# A minibinder against the β-strands of a YwqK family antitoxin

A tyrosine lies among the β-strands of a YwqK family antitoxin from Bacteroidales, on a surface that mixes aromatic rings with charged side chains. That surface is the target for a 66-residue minibinder and its mutants. Every structure and every effect on binding described here comes from computation, not experiment.

Target: MKRLTLLLLLVPFLSGAQNNVTEKNGLYLDSNGKPFTGTYQEYFENGQVKSQMEIVQGLLNGQVKVYFPSGELNEIRSYIKGEKSGRWETWNAQGVKVAEANFLNGKKNGKWYVWDEKGTLRYDMTYRMGEKSGTWIIYNDKGLETSRKEY

Starting binder: MSEKQKYFEKKFEELMKYYDENGSIPEEIAEKYVKLVFKNAKELDPDFGADFLAFLLQPEGMKKLQ

The predicted pose of the binder on its target:
């Protein structure tokens, strides 16, 4: 289940200074039912930006940024014509980067990293067009390599 | 296969089913299993542990893993 419902996408404080945008089956539409192009934002009840989405011709294209209620960056996602592409990053509420993923044409492709909450690298992985590839390394909580596997 | 490996494999399957049915994993549950995978990393097959973490840490709002 997505954390946002369709009803929340129609939050009232998206005032008349901004076009109404609705999402239907992965396609973002303007108030006339036409494919939307522009930046679409959602807000927490406190008025802070919750998410910001770059959209071209109704499809995610560019970055999606997601924020904590405190205003700190939670996620950056990248899309090309509605497909996952590029670098995807996640931070915890303390500003520590905890994950990086890379996609190409909707498939896992490139480096994938996991850090623990203290910022220690724990997994260093690689995918190539959806398949495990390259050298995979696991580290302990002191940052020392504990295992390695080639794909 | 160790009993720890079997336990985590079963949990991975259960959480994948939950994700398929609900579209997301509760944040508290994902965080719990991320910590447990880290704690038990030496007793898990490395590629399994990495796959489970990749699943657990997928960005919110994404569809199912490919």
């Amino acid at each position: 289940m997505k954390r946002l419902t369709l009803l929340l996408l129609l939050v009232p404080f998206l005032s008349g200074a901004q076009n109404n945008v609705t999402e239907k089956n992965g396609l973002y539409l303007d108030s006339n039912g036409k494919p939307f192009t522009g930046t679409y934002q959602e807000y927490f009840e406190n008025g802070q930006v919750k998410s910001q989405m770059e959209i071209v011709q109704g499809l995610l294209n560019g970055q999606v940024k997601v924020y904590f209620p405190s205003g700190e960056l939670n996620e950056i996602r990248s899309y090309i014509k509605g497909e996952k592409s590029g670098r995807w990053e996640t931070w915890n509420a303390q500003g520590v980067k905890v994950a990086e993923a890379n996609f190409l044409n909707g498939k896992k492709n490139g480096k994938w990293y996991v850090w623990d909450e203290k910022g220690t690298l724990r997994y260093d992985m690689t995918y190539r067009m959806g398949e495990k590839s390259g050298t995979w390394i696991i580290y302990n909580d002191k940052g020392l390599e504990t295992s390695r596997k080639e794909y | 296969m160790s009993e720890k490996q079997k336990y985590f494999e079963k949990k991975f399957e259960e959480l994948m089913k939950y994700y398929d049915e609900n579209g997301s994993i509760p944040e508290e549950i994902a965080e719990k299993y991320v910590k447990l995978v880290f704690k038990n990393a030496k007793e898990l097959d490395p590629d399994f542990g990495a796959d489970f973490l990749a699943f657990l840490l997928q960005p919110e709002g994404m569809k199912k893993l490919q």

The binder's Phe38, in helix 2, and Ala50 and Leu53, in helix 3, rest against that tyrosine, target Tyr123. A loop follows helix 3. Each mutant is compared with the template, the best design so far.

## Helix 3 and the loop beyond it

Does Asp47Asn raise, lower or preserve binding? It lowers predicted binding. In helix 3, Asp47 forms a salt bridge with target Lys132 and a hydrogen bond to target Tyr151. The mutant cannot be placed with confidence, plausibly because asparagine keeps the shape but loses the charge.

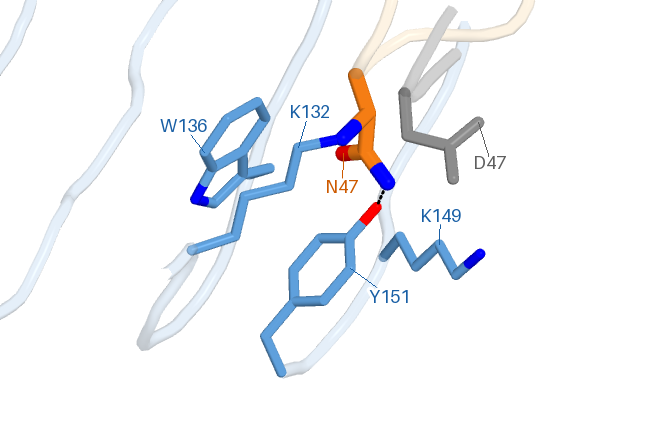
Asp47Asn, with the old side chain gray, the new one orange, and target residues including Lys132 and Tyr151 blue. Throughout, dashed lines are the polar contacts of just the one model drawn; a bond that most other predictions lack is treated as absent in the text.

What would you expect from Gln58Ser/Glu60Gln in the loop? Expect stronger binding, probably. Gln58 has no steady partner, whereas Ser58 hydrogen-bonds to target Glu75. Glu60 only grazes target Arg77, while Gln60 rests on target Val66. The binder also shifts, bringing its Pro46 and Asp47 against target Trp136. Neither mutation can be credited alone, and both enter the template.

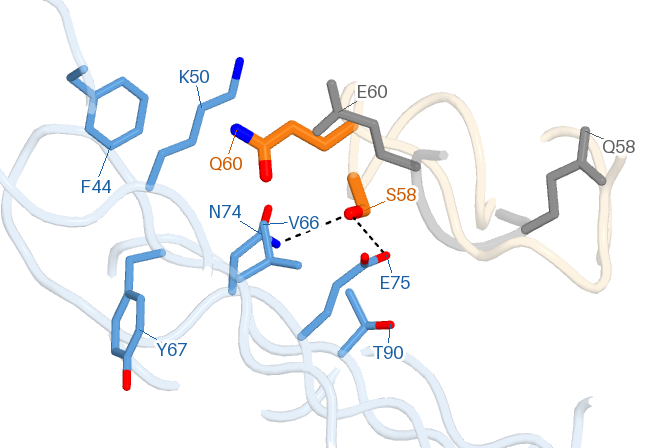
Gln58Ser/Glu60Gln with target Val66, Asn74 and Glu75.

Does Gly49Tyr hold the target more firmly than the new template does? No, far less firmly, by prediction. Gly49, in helix 3, just brushes target Tyr123. No reliable binding arrangement emerges for the mutant, suggesting there is no room for a ring.

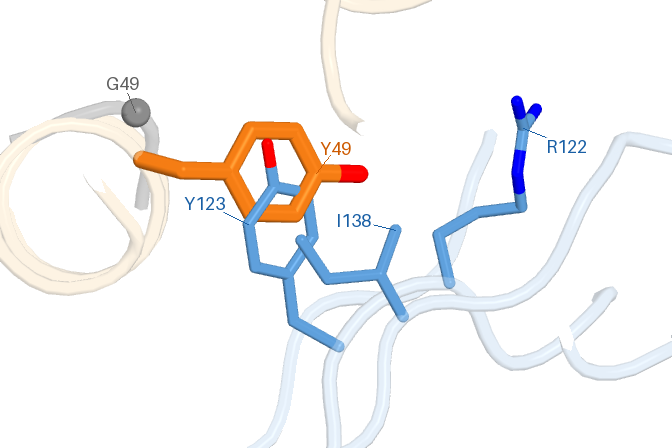
Gly49Tyr overlaid on the template's pose, with target Arg122, Tyr123 and Ile138.

Is Ala50Met/Leu53Asp enhancing, neutral or detrimental to affinity? Strongly detrimental in the model, which cannot settle on a complex. On helix 3, Ala50 touches target Met125, and Leu53 covers target Val114 and Tyr123. Methionine may crowd this patch, aspartate may bury an unpaired charge, or both.

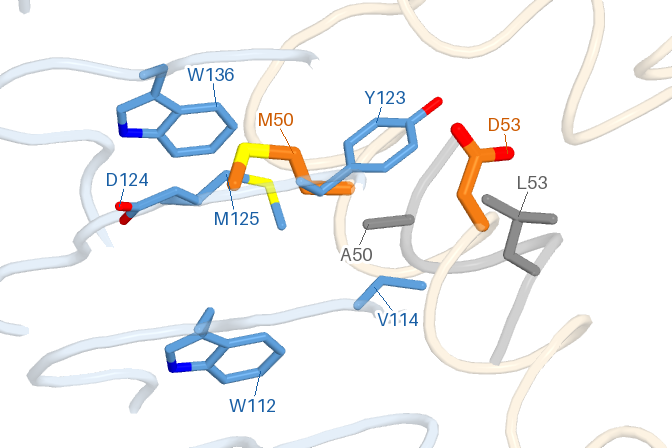
Ala50Met/Leu53Asp overlaid on the template's pose, with target Val114, Tyr123 and Met125.

## Around the helix-loop junction

Does Gln60Val raise, lower or preserve binding? It is predicted to preserve it, and the template keeps Gln60. Glutamine's packing against target Val66 gives way to glancing contacts with target Lys50, Val66, Asn74 and Arg77, so that packing seems to contribute little.

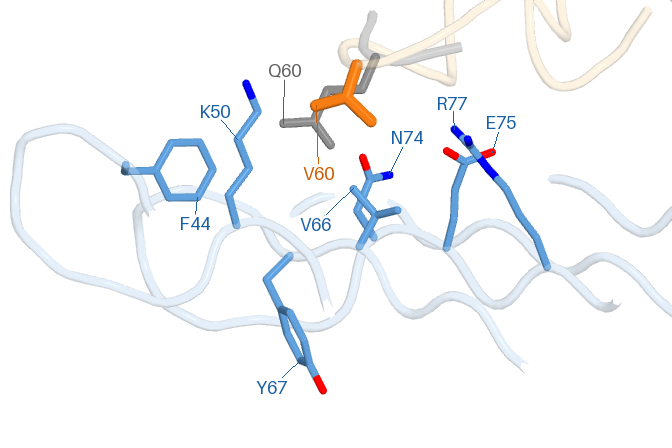
Gln60Val with target Lys50, Val66, Asn74 and Arg77.

What should we expect from Gln60Asn/Met62Glu? Expect roughly unchanged binding. The shorter Asn60 only skims target Val66, and Glu62 gives up methionine's contact with target Trp88. Binder Leu65 meets target Trp112, which may compensate. Neither mutation is kept.

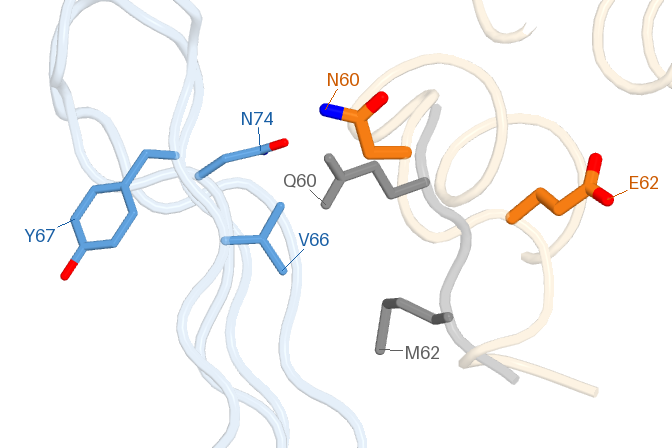
Gln60Asn/Met62Glu with target Val66, Tyr67 and Asn74, the old binder overlaid on the new pose.

Would Leu57Lys give a firmer grip? No, the predicted grip is much weaker. Leu57, in helix 3, lies against target Val98, and the mutant has no dependable fit. A charged amine is probably a poor partner for this nonpolar spot.

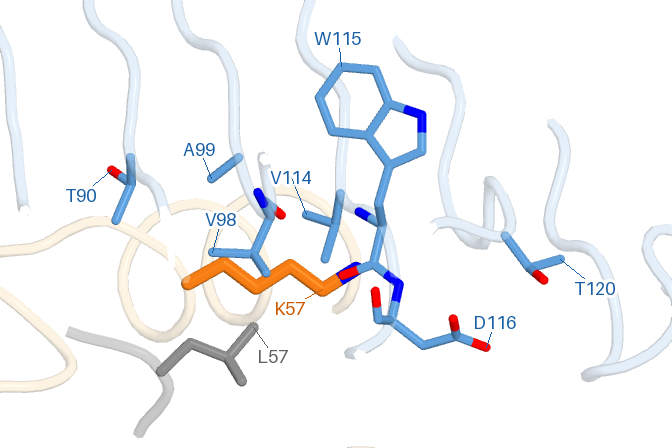
Leu57Lys overlaid on the template's pose, with target Val98 and Val114.

How would you classify the effect of Pro46Glu/Ser58Glu on affinity? Detrimental, as computed. Pro46, in helix 3, contacts target Trp136 and Ile138. Glu46 keeps the isoleucine, loses the tryptophan and hydrogen-bonds to target Ser147. Glu58 trades serine's bond to target Glu75 for a salt bridge to target Lys84 and contact with target Phe103. The binder shifts, and its Ala50 leaves target Met125. The new polar contacts apparently fail to repay the losses.

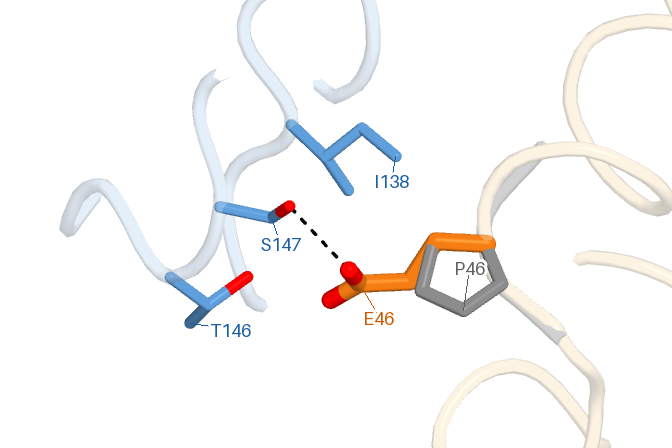
Pro46Glu with target Ile138, Thr146 and Ser147, the old binder overlaid on the new pose.

Does Asp47Asn/Leu57Lys raise, lower or preserve binding? It lowers predicted binding sharply, leaving no trustworthy complex. The pair removes both the charge that meets target Lys132 and the leucine that meets target Val98. Each mutation is also unfavorable alone.

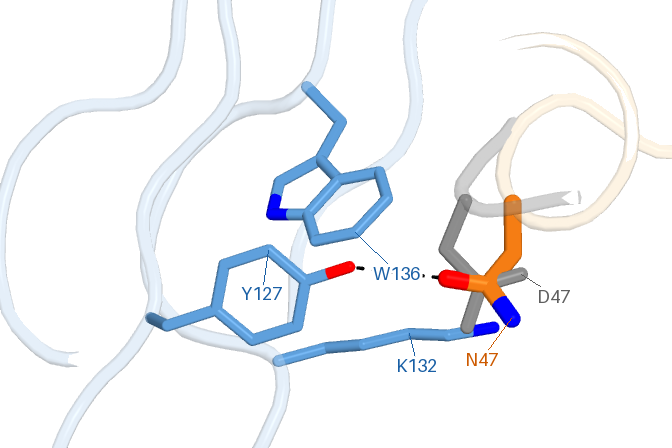
Asp47Asn with target Tyr127, Lys132 and Trp136.

## Across the helices and loop

What would you expect of Phe38Ile/Gly61Asn? Expect much weaker binding. Phe38 lies against target Asp116, Arg122 and Tyr123, while the backbone of loop residue Gly61 hydrogen-bonds to target Arg77. The mutant's placement is uncertain. Branched isoleucine may be a poor substitute for the flat ring, but asparagine could also disturb the loop.

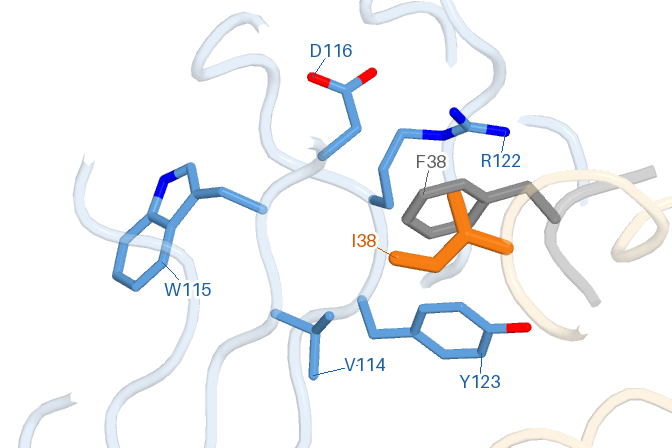
Phe38Ile with target Asp116, Arg122 and Tyr123.

Does Pro46Ile leave the target more firmly bound? Yes, the model says more firmly. Isoleucine retains proline's contacts with target Trp136 and Ile138 and extends to target Ser147, Arg148 and Lys149. Elsewhere, binder Ala50 regains target Tyr123, though Leu53 loses target Val114. The larger hydrophobic side chain probably helps by covering more surface, and it joins the template.

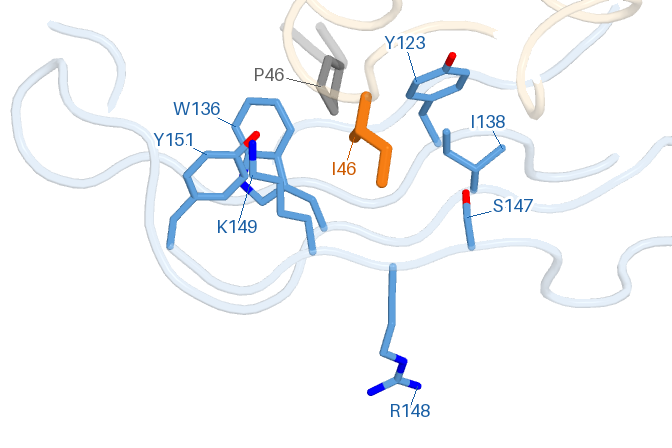
Pro46Ile with target Trp136, Ile138, Ser147, Arg148 and Lys149.

Is Met62Lys enhancing, neutral or detrimental? Neutral for predicted affinity, so Met62 stays. In this template the loop methionine leans on target Val66, while lysine merely grazes it and target Arg77. As in the Glu62 mutant, methionine's packing appears dispensable.

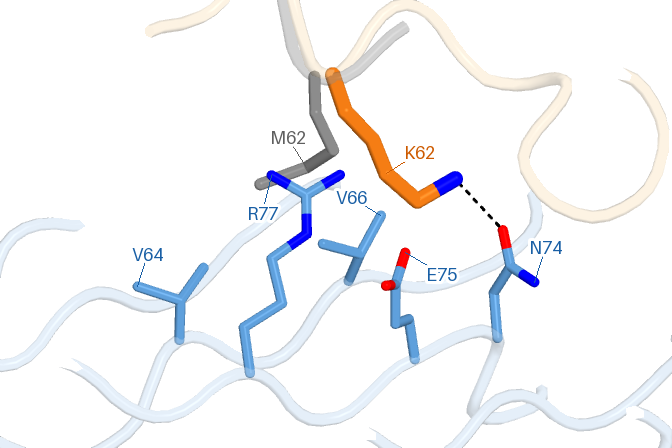
Met62Lys with target Val66, Glu75 and Arg77.

Will Gly49Leu raise, lower or preserve binding? It lowers modelled binding greatly. Glycine's light touch on target Tyr123 gives way to a complex that cannot be confidently predicted. Leucine and tyrosine fare alike here, which points to bulk as the problem.

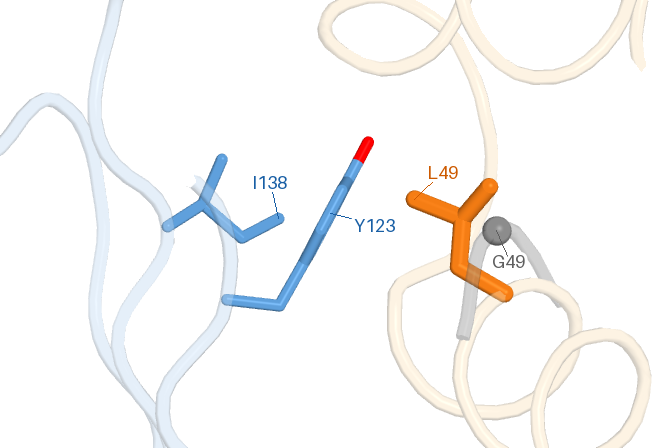
Gly49Leu with target Tyr123 and Ile138.

## The C-terminal loop

What would you expect from Gly61Leu? Expect much stronger binding. Gly61 has no steady contact in this template, but leucine nestles against target Trp88, Phe103 and Trp112. Covering those aromatic rings with a nonpolar side chain is the likely benefit. Neighboring Gln60 also gains packing against target Arg77 and a backbone hydrogen bond to target Lys84. Leu61 is carried forward.

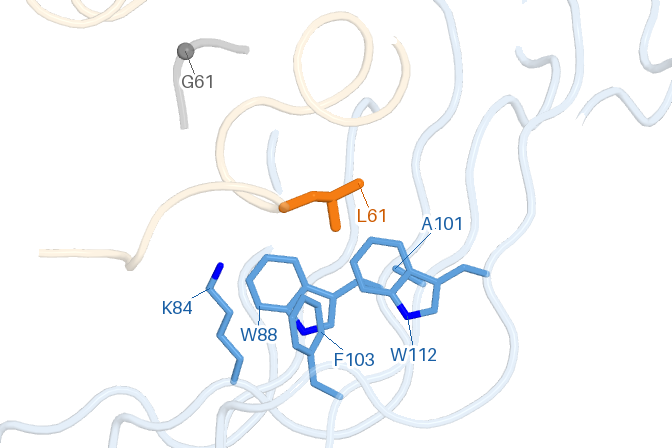
Gly61Leu with target Trp88, Phe103 and Trp112, the old binder overlaid on the new pose.

Does Lys64Tyr tighten the hold on the target? No, the computed hold is far looser. Neither lysine nor tyrosine makes steady contact from this loop position, so the contacts do not explain the result.

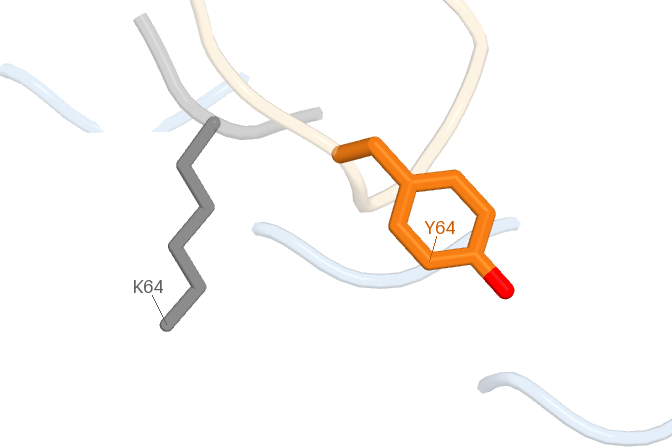
Lys64Tyr, the old binder overlaid on the new pose, with no target residue close enough to draw.

Would you class Leu65Phe as enhancing, neutral or detrimental? Neutral, by prediction. Near the end of the chain, both side chains only brush target Lys84, so the ring seems to have little to engage. Leu65 stays.

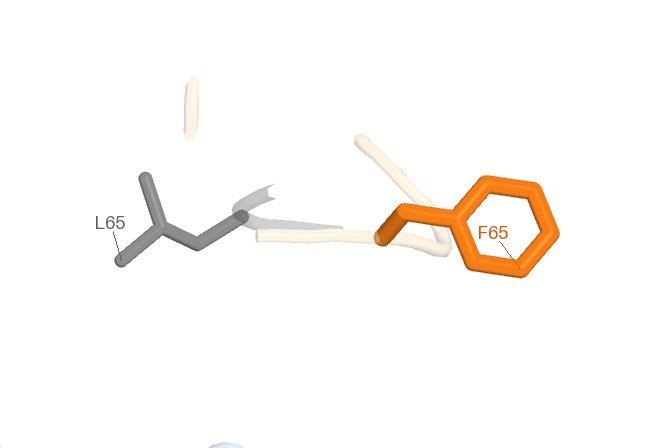
Leu65Phe, the old binder overlaid on the new pose, with no target residue near enough to show.

## The whole interface

The best design carries Pro46Ile/Gln58Ser/Glu60Gln/Gly61Leu. Its interface is modelled with confidence, and its predicted binding is far better than the starting binder's.

Final binder: MSEKQKYFEKKFEELMKYYDENGSIPEEIAEKYVKLVFKNAKELDIDFGADFLAFLLSPQLMKKLQ

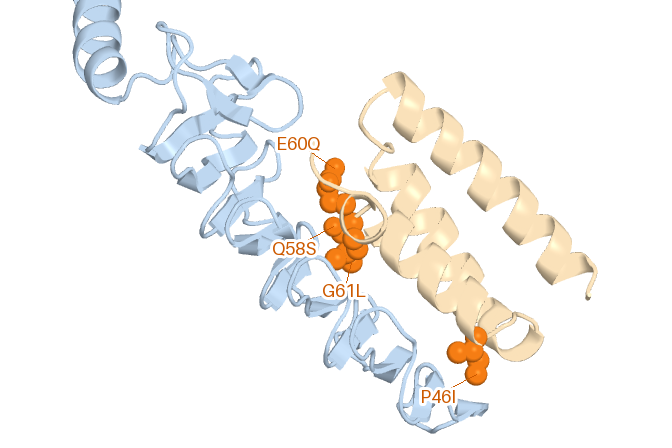
The final complex, with the target pale blue, the binder pale orange and the mutated side chains as orange spheres.

The predictions favor hydrophobic side chains on the target's aromatic patches: isoleucine at binder position 46 against Trp136 and Ile138, and leucine at 61 against Trp88, Phe103 and Trp112. They also favor keeping Leu57 on target Val98 and Val114, and a negative charge at 47 beside target Lys132 and Lys149.

Binder Phe38, Ala50 and Leu53 supply nonpolar packing around target Tyr123, and small, polar Ser58 bonds to target Glu75, although these positions are varied only in paired mutations. The loop appears more tolerant at 60, 62 and 65.

In the binder, the predictions argue against bulk in place of Gly49, lysine at 57, loss of the charge at 47 and, for reasons the contacts do not reveal, tyrosine at 64.